The binder covered a patch of ribonuclease H made up of the faces of neighboring helices, the edge of a strand, nearby loops and the start of the chain. It was a nanobody, numbered here sequentially along its chain rather than by an antibody convention. Every structure and binding outcome below came from computation, not experiment.

Target sequence: MYQKIKIFTDGSCLGNPGPGGYGVILYYKKYIKEFSAGYKLTTNNRMELMAAIVALEAIKKPCKIIINTDSLYVIQGLTQWIHNWKQNDWKSIKNKSIKNIDLWQRLDIAITPHILRYKWLKGHSGHPENDRCNKLAQIAANNPKYDDILCIKNHII

Starting nanobody: QVQLVESGGGLVQAGGSLRLSCAASGRTSSIYSMGWFRQAPGKERDIVAAINTSSGGAYYADSVKGRFTISRDNAKNTVYLQMNSLKPEDTAVYYCNAKSWTGDGIGTELSWGQGTQVTVSS

The predicted pose of the binder on its target:
């Protein structure tokens, strides 16, 4: 039967594009696990997507998952934009490339086994878990160790 | 408001194969995952496999990995479960499932088929 998991996510970027990071807190019963990573050149939206992706990929078995995020970008993409992108075989209306398509496709795959619910957290509203995710993301952004390869490739030209 | 219709169940000898089909109709644009669950007598309904409705990425329960394959046709409204090397332990009612975003965009709505019986005899 499905286990229940609560996730909090946040992304941060020092400049957009610039150094960035994500923070994740995962609650399972009495267990708490935290994730973070920093990227040398990325965007805020990419870090918000990465937070959700990493959290979901860490869950090996199908679960009922509540994702708490202050990212309208992630919520609107999953609940609205992806439907249209899928119908158009991942092409934009004007046949232009979809921004962050690599991460959107990865996120779409990551949700496949799970039953998801999203809770939008209004930013700056004093949620301790979201504040902790933001701190994790900011610390990671200030000491970035990884390359966001596809962000680098897309922004060189 | 998704309707799911399964077909392809039946009686088969151990070691044999069956292919289940599930056709989705209605509000299919919000479906993000389709898959199969099964329920043996006296047991809980358990996930067997799931497939992403766009990329075709798949999840398999450990008990069926290497023997079962989930796939989706080009029309994106029908999924299949190819069941090879069937065992008596695979005997169950198999239910098609769809996971859809709700209209408010906050949660998931589950749709279920009526189920199709698979019986594997020794």
């Amino acid at each position: 039967m499905y286990q229940k998991i609560k996730i909090f996510t946040d992304g941060s970027c020092l400049g957009n594009p610039g150094p960035g990071g994500y923070g994740v807190i995962l609650y399972y019963k009495k267990y708490i696990k935290e994730f973070s990573a920093g990227y040398k050149l990325t965007t805020n939206n990419r870090m918000e997507l990465m937070a959700a992706i990493v959290a979901l990929e860490a869950i090996k078995k199908p679960c009922k998952i509540i994702i708490n995020t202050d990212s309208l970008y992630v919520i609107q993409g999953l609940t609205q934009w992806i439907h249209n992108w899928k119908q158009n075989d991942w092409k934009s209306i004007k046949n232009k490339s979809i921004k962050n398509i690599d991460l959107w496709q990865r996120l779409d795959i990551a949700i496949t086994p799970h039953i998801l619910r999203y809770k939008w957290l209004k930013g700056h509203s004093g949620h301790p878990e979201n504040d902790r995710c933001n701190k994790l993301a900011q610390i990671a952004a200030n000491n970035p160790k990884y390359d966001d390869i596809l962000c680098i490739k897309n922004h060189i030209i | 408001q998704v309707q799911l219709v399964e077909s392809g169940g039946g009686l088969v000898q151990a070691g044999g194969s069956l292919r289940l089909s599930c056709a989705a109709s209605g509000r299919t644009s919000s479906i993000y995952s389709m898959g199969w669950f099964r329920q043996a007598p006296g047991k809980e309904r358990d996930i067997v496999a799931a497939i992403n409705t766009s990329s075709g990425g798949a999840y398999y329960a450990d008990s069926v990995k290497g023997r079962f394959t989930i796939s989706r046709d080009n029309a994106k409204n029908t999924v299949y479960l190819q069941m090879n090397s069937l065992k008596p332990e695979d005997t169950a009612v198999y239910y098609c499932n769809a996971k859809s975003w709700t209209g408010d965009g906050i949660g998931t709505e589950l749709s279920w088929g009526q189920g199709t019986q698979v019986t594997v005899s020794s």

## Step 1: Position 52

Changing asparagine 52 to tyrosine in the binder's CDR2 was predicted to destabilize the complex severely. Asn52 had hydrogen-bonded to Asp108 and Thr112 on a target helix, and to the backbone of Asp108. The variant could not be placed reliably, probably because a large ring could not reproduce the close polar fit of a short amide.

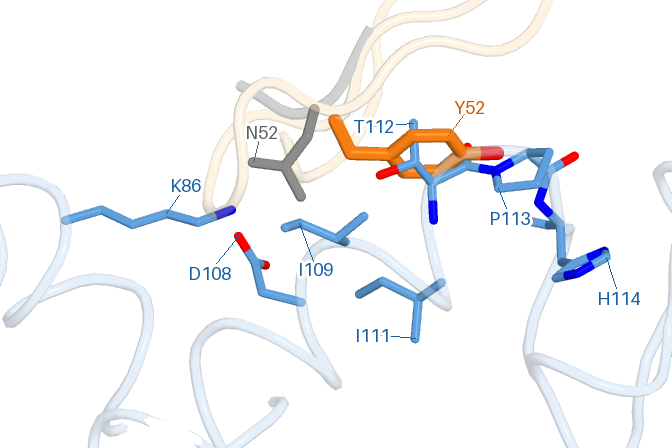
Asparagine 52 to tyrosine, overlaid on the earlier pose near target Asp108 and Thr112, with the old side chain gray, the new one orange and target residues blue. Here and below, any dashes link polar atoms that lie close in one sampled model; the description keeps to bonds found in a majority of the models.

## Step 2: Position 30

Editing serine 30 to asparagine in CDR1 left predicted stability about the same. Both residues only grazed the target's His83, which suggested a peripheral position with little to gain from another small polar group. Ser30 stayed.

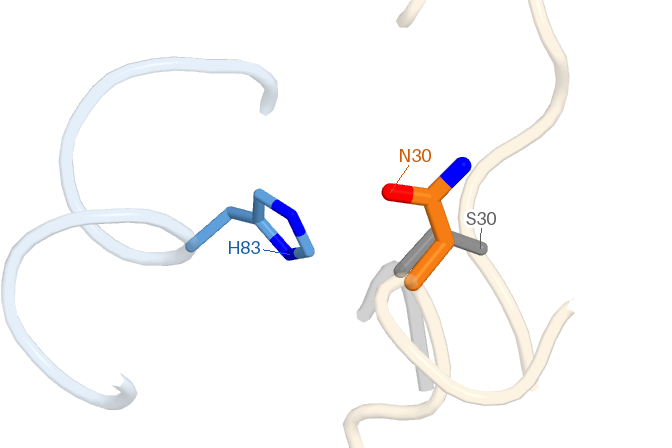
Serine 30 to asparagine, beside target His83.

## Step 3: Position 29

Next door, serine 29 to aspartate also made no appreciable difference to predicted stability. Ser29 had a backbone hydrogen bond to the target's His83, whereas Asp29 merely brushed His83 and Gln87. That bond apparently mattered little, and the starting design remained the best design so far.

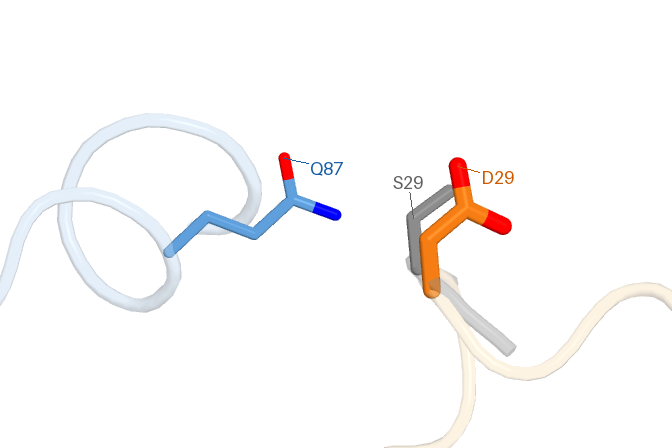
Serine 29 to aspartate, beside target Gln87.

## Step 4: Position 101

The CDR3 edit tryptophan 101 to valine was predicted to destabilize the complex. Trp101 had nestled among the target's Leu78, His83, Ile111, Leu116 and Tyr118 and hydrogen-bonded to the backbone of Leu78. The valine variant had no dependable pose. Although hydrophobic, valine was probably too small to span this largely nonpolar site, and its side chain could not donate a hydrogen bond.

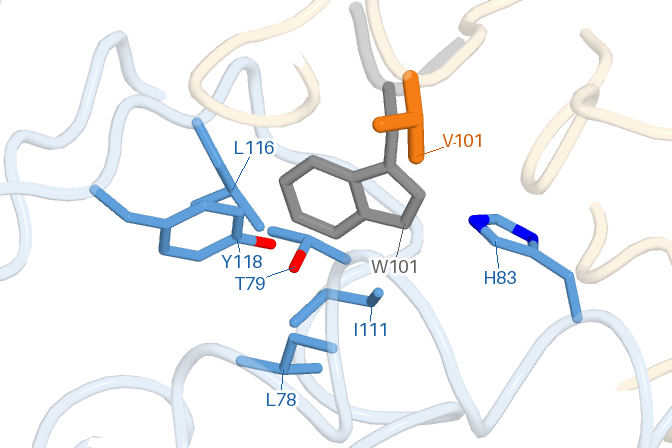
Tryptophan 101 to valine, among target Leu78, Thr79, His83, Ile111, Leu116 and Tyr118.

## Step 5: Position 54

Predicted stability was essentially unchanged by serine 54 to alanine in CDR2. Ser54 had rested against the target's Lys86 and hydrogen-bonded to Trp90, and alanine kept only the Lys86 contact. The hydroxyl therefore seemed dispensable, but with nothing gained, serine was retained.

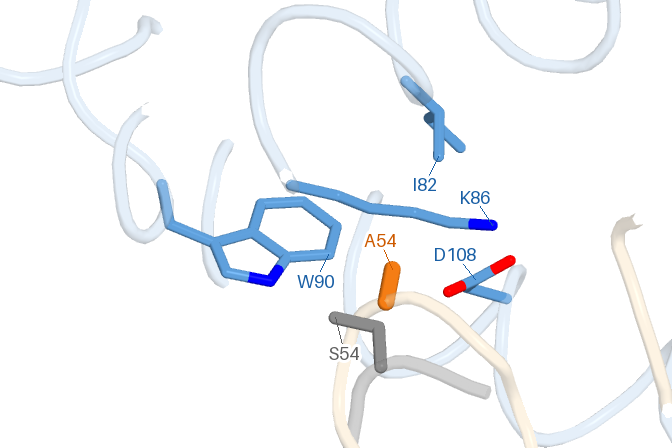
Serine 54 to alanine, near target Lys86 and Trp90.

## Step 6: Position 110

Changing leucine 110 to glutamate in CDR3 was predicted to stabilize the complex. Leu110 had leaned on the target's Ile115. Glutamate kept that contact and also reached the target's Tyr2, lying against it and forming a hydrogen bond. Its methylene groups could plausibly do some of leucine's work while the carboxylate added a polar anchor.

Elsewhere, the binder's Phe37 and Trp112 gained contact with the target's Met1, and binder Lys99 with target Pro113, while binder Thr108 lost touch with Ile115. The Glu110 variant became the best design so far.

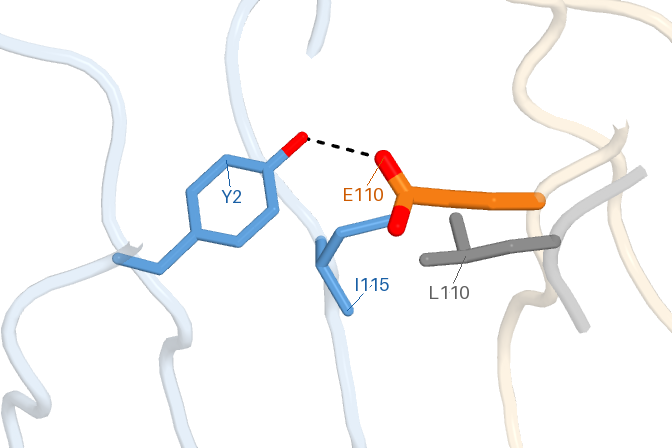
Leucine 110 to glutamate, beside target Tyr2 and Ile115.

## Step 7: Position 108

A large predicted destabilization followed from threonine 108 to tyrosine in CDR3. The binder's Thr108 had lain against Leu116 on the target's strand, pairing backbone to backbone and also hydrogen-bonding to that backbone through its side chain. No reliable pose emerged with tyrosine. Threonine's compact, branched shape suits extended strands, and a bulky ring may have disturbed the pairing.

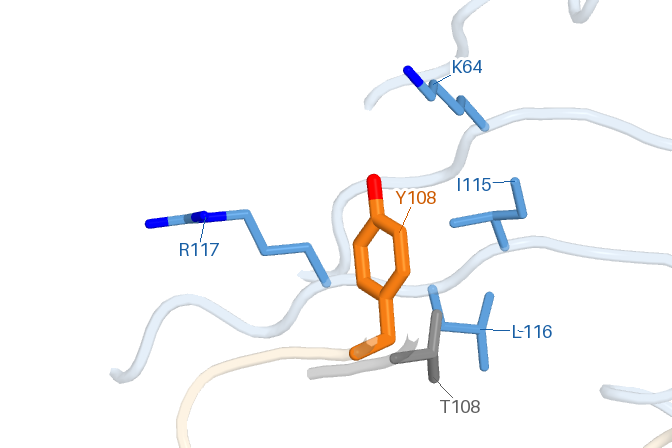
Threonine 108 to tyrosine, near target Ile115, Leu116 and Arg117.

## Step 8: Position 32

In CDR1, tyrosine 32 to proline was predicted to destabilize the complex greatly. Tyr32 had covered the target's Ile111 and Thr112 and hydrogen-bonded to the backbone of His114. The variant's placement was uncertain. Proline removed the aromatic ring and hydroxyl while also constraining the loop, and any of these changes could have been responsible.

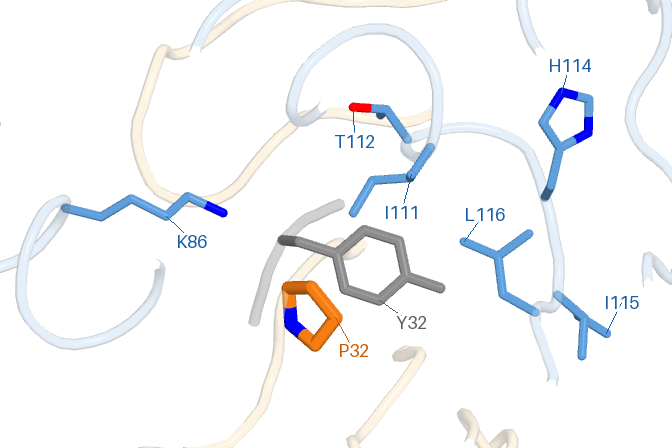
Tyrosine 32 to proline, near target Ile111, Thr112 and His114.

## Step 9: Position 110

With glutamate 110 to tyrosine, the modelled complex was far less stable. Glu110 had hydrogen-bonded to the target's Tyr2 and touched both it and Ile115, but the variant could not be positioned with confidence. Tyrosine can form hydrogen bonds too, yet its rigid, uncharged ring presumably fitted poorly where leucine and glutamate had been accommodated.

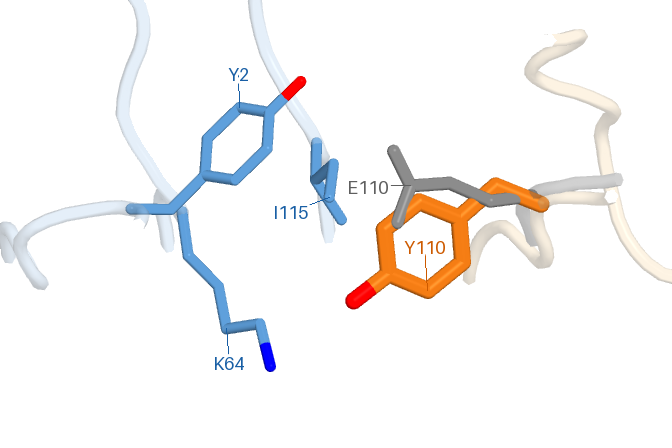
Glutamate 110 to tyrosine, near target Tyr2, Lys64 and Ile115.

## Step 10: Position 54

Replacing serine 54 with phenylalanine was predicted to destabilize the complex. The ring touched the target's Lys86, Asp89 and Trp90, and serine's hydrogen bond to Trp90 was gone. Alanine had lost that bond without penalty, so the cost more likely came from the ring itself, perhaps from its nonpolar edge meeting the charged Asp89.

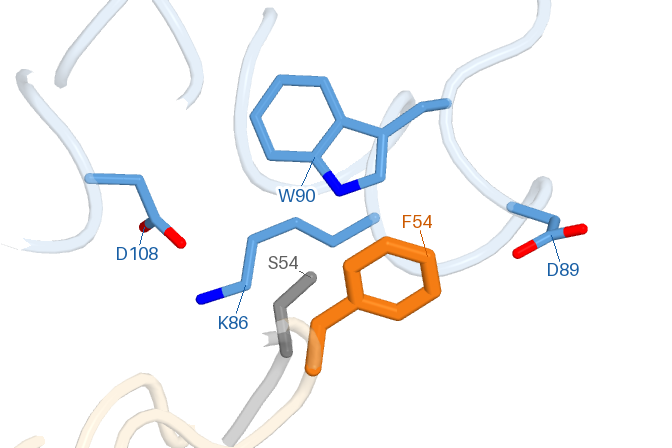
Serine 54 to phenylalanine, among target Lys86, Asp89 and Trp90.

## Step 11: Position 54

The edit serine 54 to tryptophan was predicted to stabilize the complex. Tryptophan also gave up the hydrogen bond to the target's Trp90, but it settled against Lys86 and Trp90 without phenylalanine's contact with Asp89. Its broader ring may have better matched the lysine's hydrocarbon stem and the neighboring aromatic surface, so being aromatic was apparently not enough. Trp54 joined Glu110 in the best design so far.

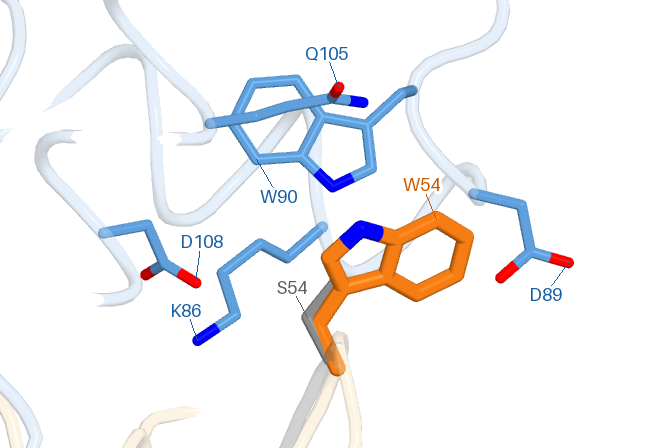
Serine 54 to tryptophan, near target Lys86, Asp89, Trp90 and Gln105.

## Step 12: Position 108

Predicted stability fell sharply with threonine 108 to asparagine. Asparagine preserved the hydrogen bonds and contact with the target's Leu116 and added a contact with Ile115. However, a backbone hydrogen bond to target Arg117 disappeared, as did a distant bond between binder Ser29 and target Gln87. These shifts did not clearly explain so large an effect, though the tyrosine and asparagine results both pointed to a preference for threonine's shape.

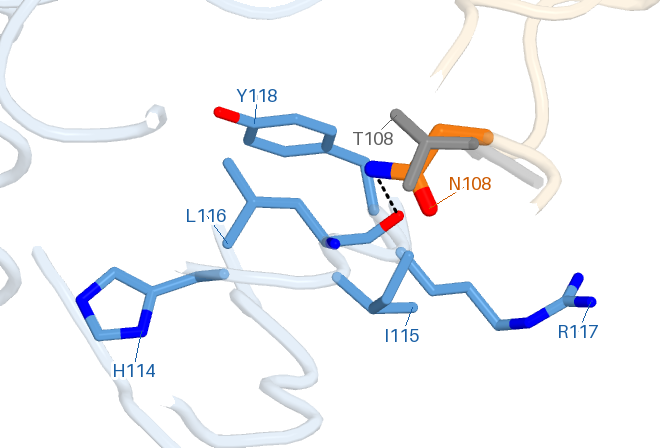
Threonine 108 to asparagine, alongside target His114 through Tyr118.

## Step 13: Position 57

Changing glycine 57 to leucine in CDR2 was predicted to destabilize the complex strongly. Gly57 had only skimmed the target's Thr112. Leucine met target Ile109 instead, while the binder's Trp101 lost its contact with target Leu116. The new hydrophobic contact may have come at the price of a poorer fit elsewhere, and Gly57 was kept.

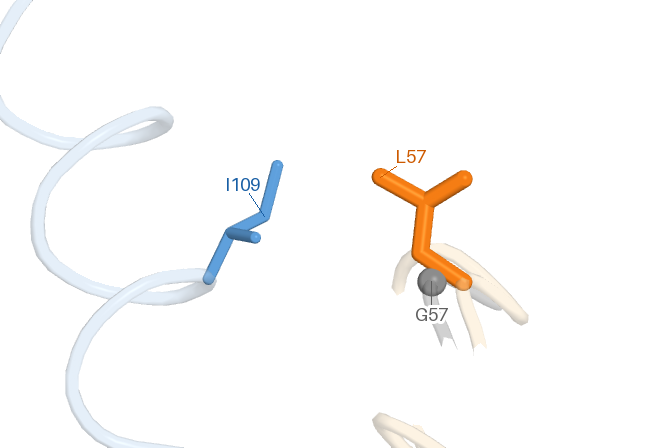
Glycine 57 to leucine, beside target Ile109.

## Step 14: Position 110

For glutamate 110 to lysine, the prediction was a much less stable complex. Glutamate's hydrogen bond to the target's Tyr2 and its contacts with Tyr2 and Ile115 gave way to a model with no trustworthy pose. Lysine also has a hydrocarbon stem, so its greater length or reversed charge was the likely problem.

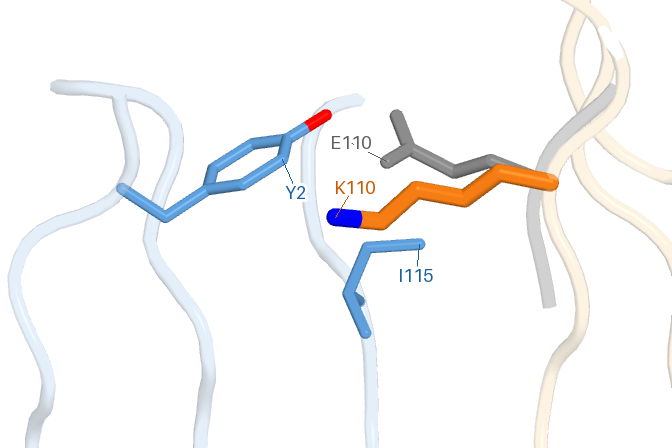
Glutamate 110 to lysine, overlaid on the earlier pose beside target Tyr2 and Ile115.

## Step 15: Position 57

Editing glycine 57 to tryptophan was predicted to stabilize the complex. Where glycine had scarcely reached the target's Thr112, tryptophan lay across both Ile109 and Thr112, although binder Ser29 lost its hydrogen bond to target Gln87. The flat ring probably covered this helix face in a way that branched leucine could not, and it left the contact between binder Trp101 and target Leu116 intact. Trp57 was carried forward into the best design so far.

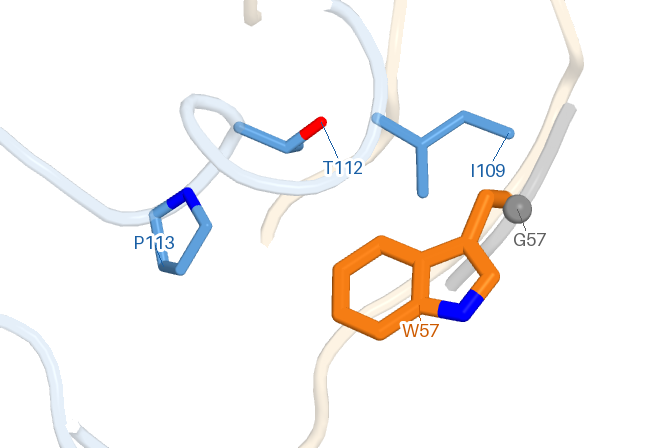
Glycine 57 to tryptophan, near target Ile109, Thr112 and Pro113.

## Step 16: Position 59

The CDR2 edit tyrosine 59 to glutamine was predicted to destabilize the complex substantially. Tyr59 had rested against Pro62 and Pro113 in the target's loops, and without it the binder could not be placed reliably. Aromatic faces pair well with proline rings, and a flexible polar side chain was probably a poor substitute.

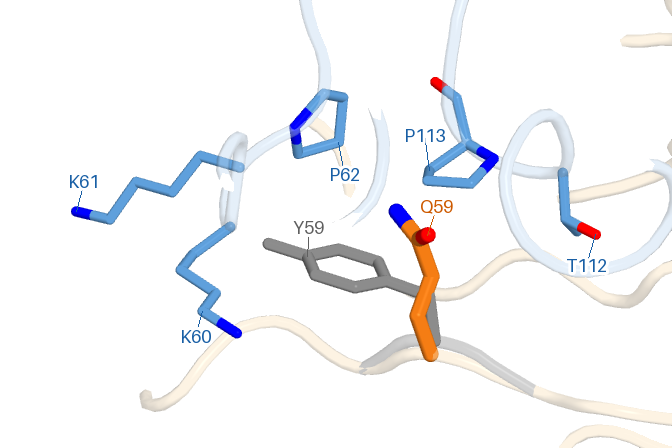
Tyrosine 59 to glutamine, overlaid on the earlier pose near target Pro62 and Pro113.

## The resulting design

The best design overall combined leucine 110 to glutamate, serine 54 to tryptophan and glycine 57 to tryptophan. Its complex was predicted to be far more stable than the starting one, with a confidently modelled interface.

Final nanobody: QVQLVESGGGLVQAGGSLRLSCAASGRTSSIYSMGWFRQAPGKERDIVAAINTWSGWAYYADSVKGRFTISRDNAKNTVYLQMNSLKPEDTAVYYCNAKSWTGDGIGTEESWGQGTQVTVSS

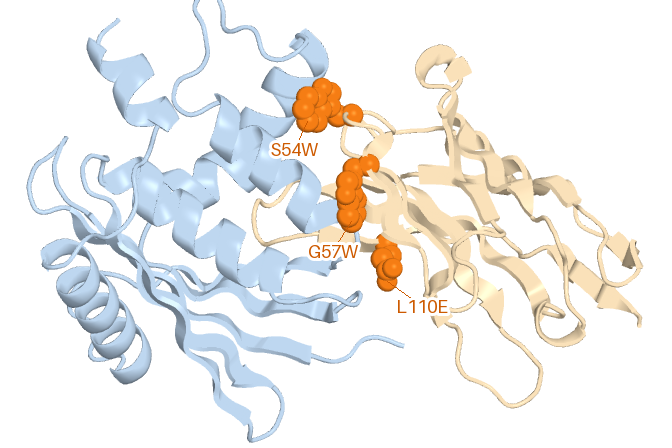
The whole final complex, with the target pale blue, the binder pale orange and the side chains that differ from the start as orange spheres.

## What this target wants

The predictions favored keeping an aromatic core: binder Tyr32 against target Ile111 and Thr112, Tyr59 against the target's Pro62 and Pro113, and Trp101 in the hydrophobic site around the target's Leu78, Leu116 and Tyr118. They also favored short polar side chains at close-fitting spots, with binder Asn52 bonded to target Asp108 and Thr112, and binder Thr108 paired with the target strand at Leu116.

The predicted gains came from extending this core. Binder Glu110 offered a hydrogen-bond acceptor to target Tyr2 while still touching Ile115. Binder Trp54 covered the target's Lys86, Trp90 and Gln105, and Trp57 covered its Ile109 and Thr112. The small polar edits at binder positions 29 and 30 made little difference.

The predictions disfavored replacing the core aromatics with the smaller residues tried, putting tyrosine at binder position 52, tyrosine or asparagine at 108, or tyrosine or lysine at 110. Nor did they reward hydrophobic bulk for its own sake: phenylalanine at 54 and leucine at 57 were both predicted to destabilize the complex, where the broad ring of tryptophan was favored.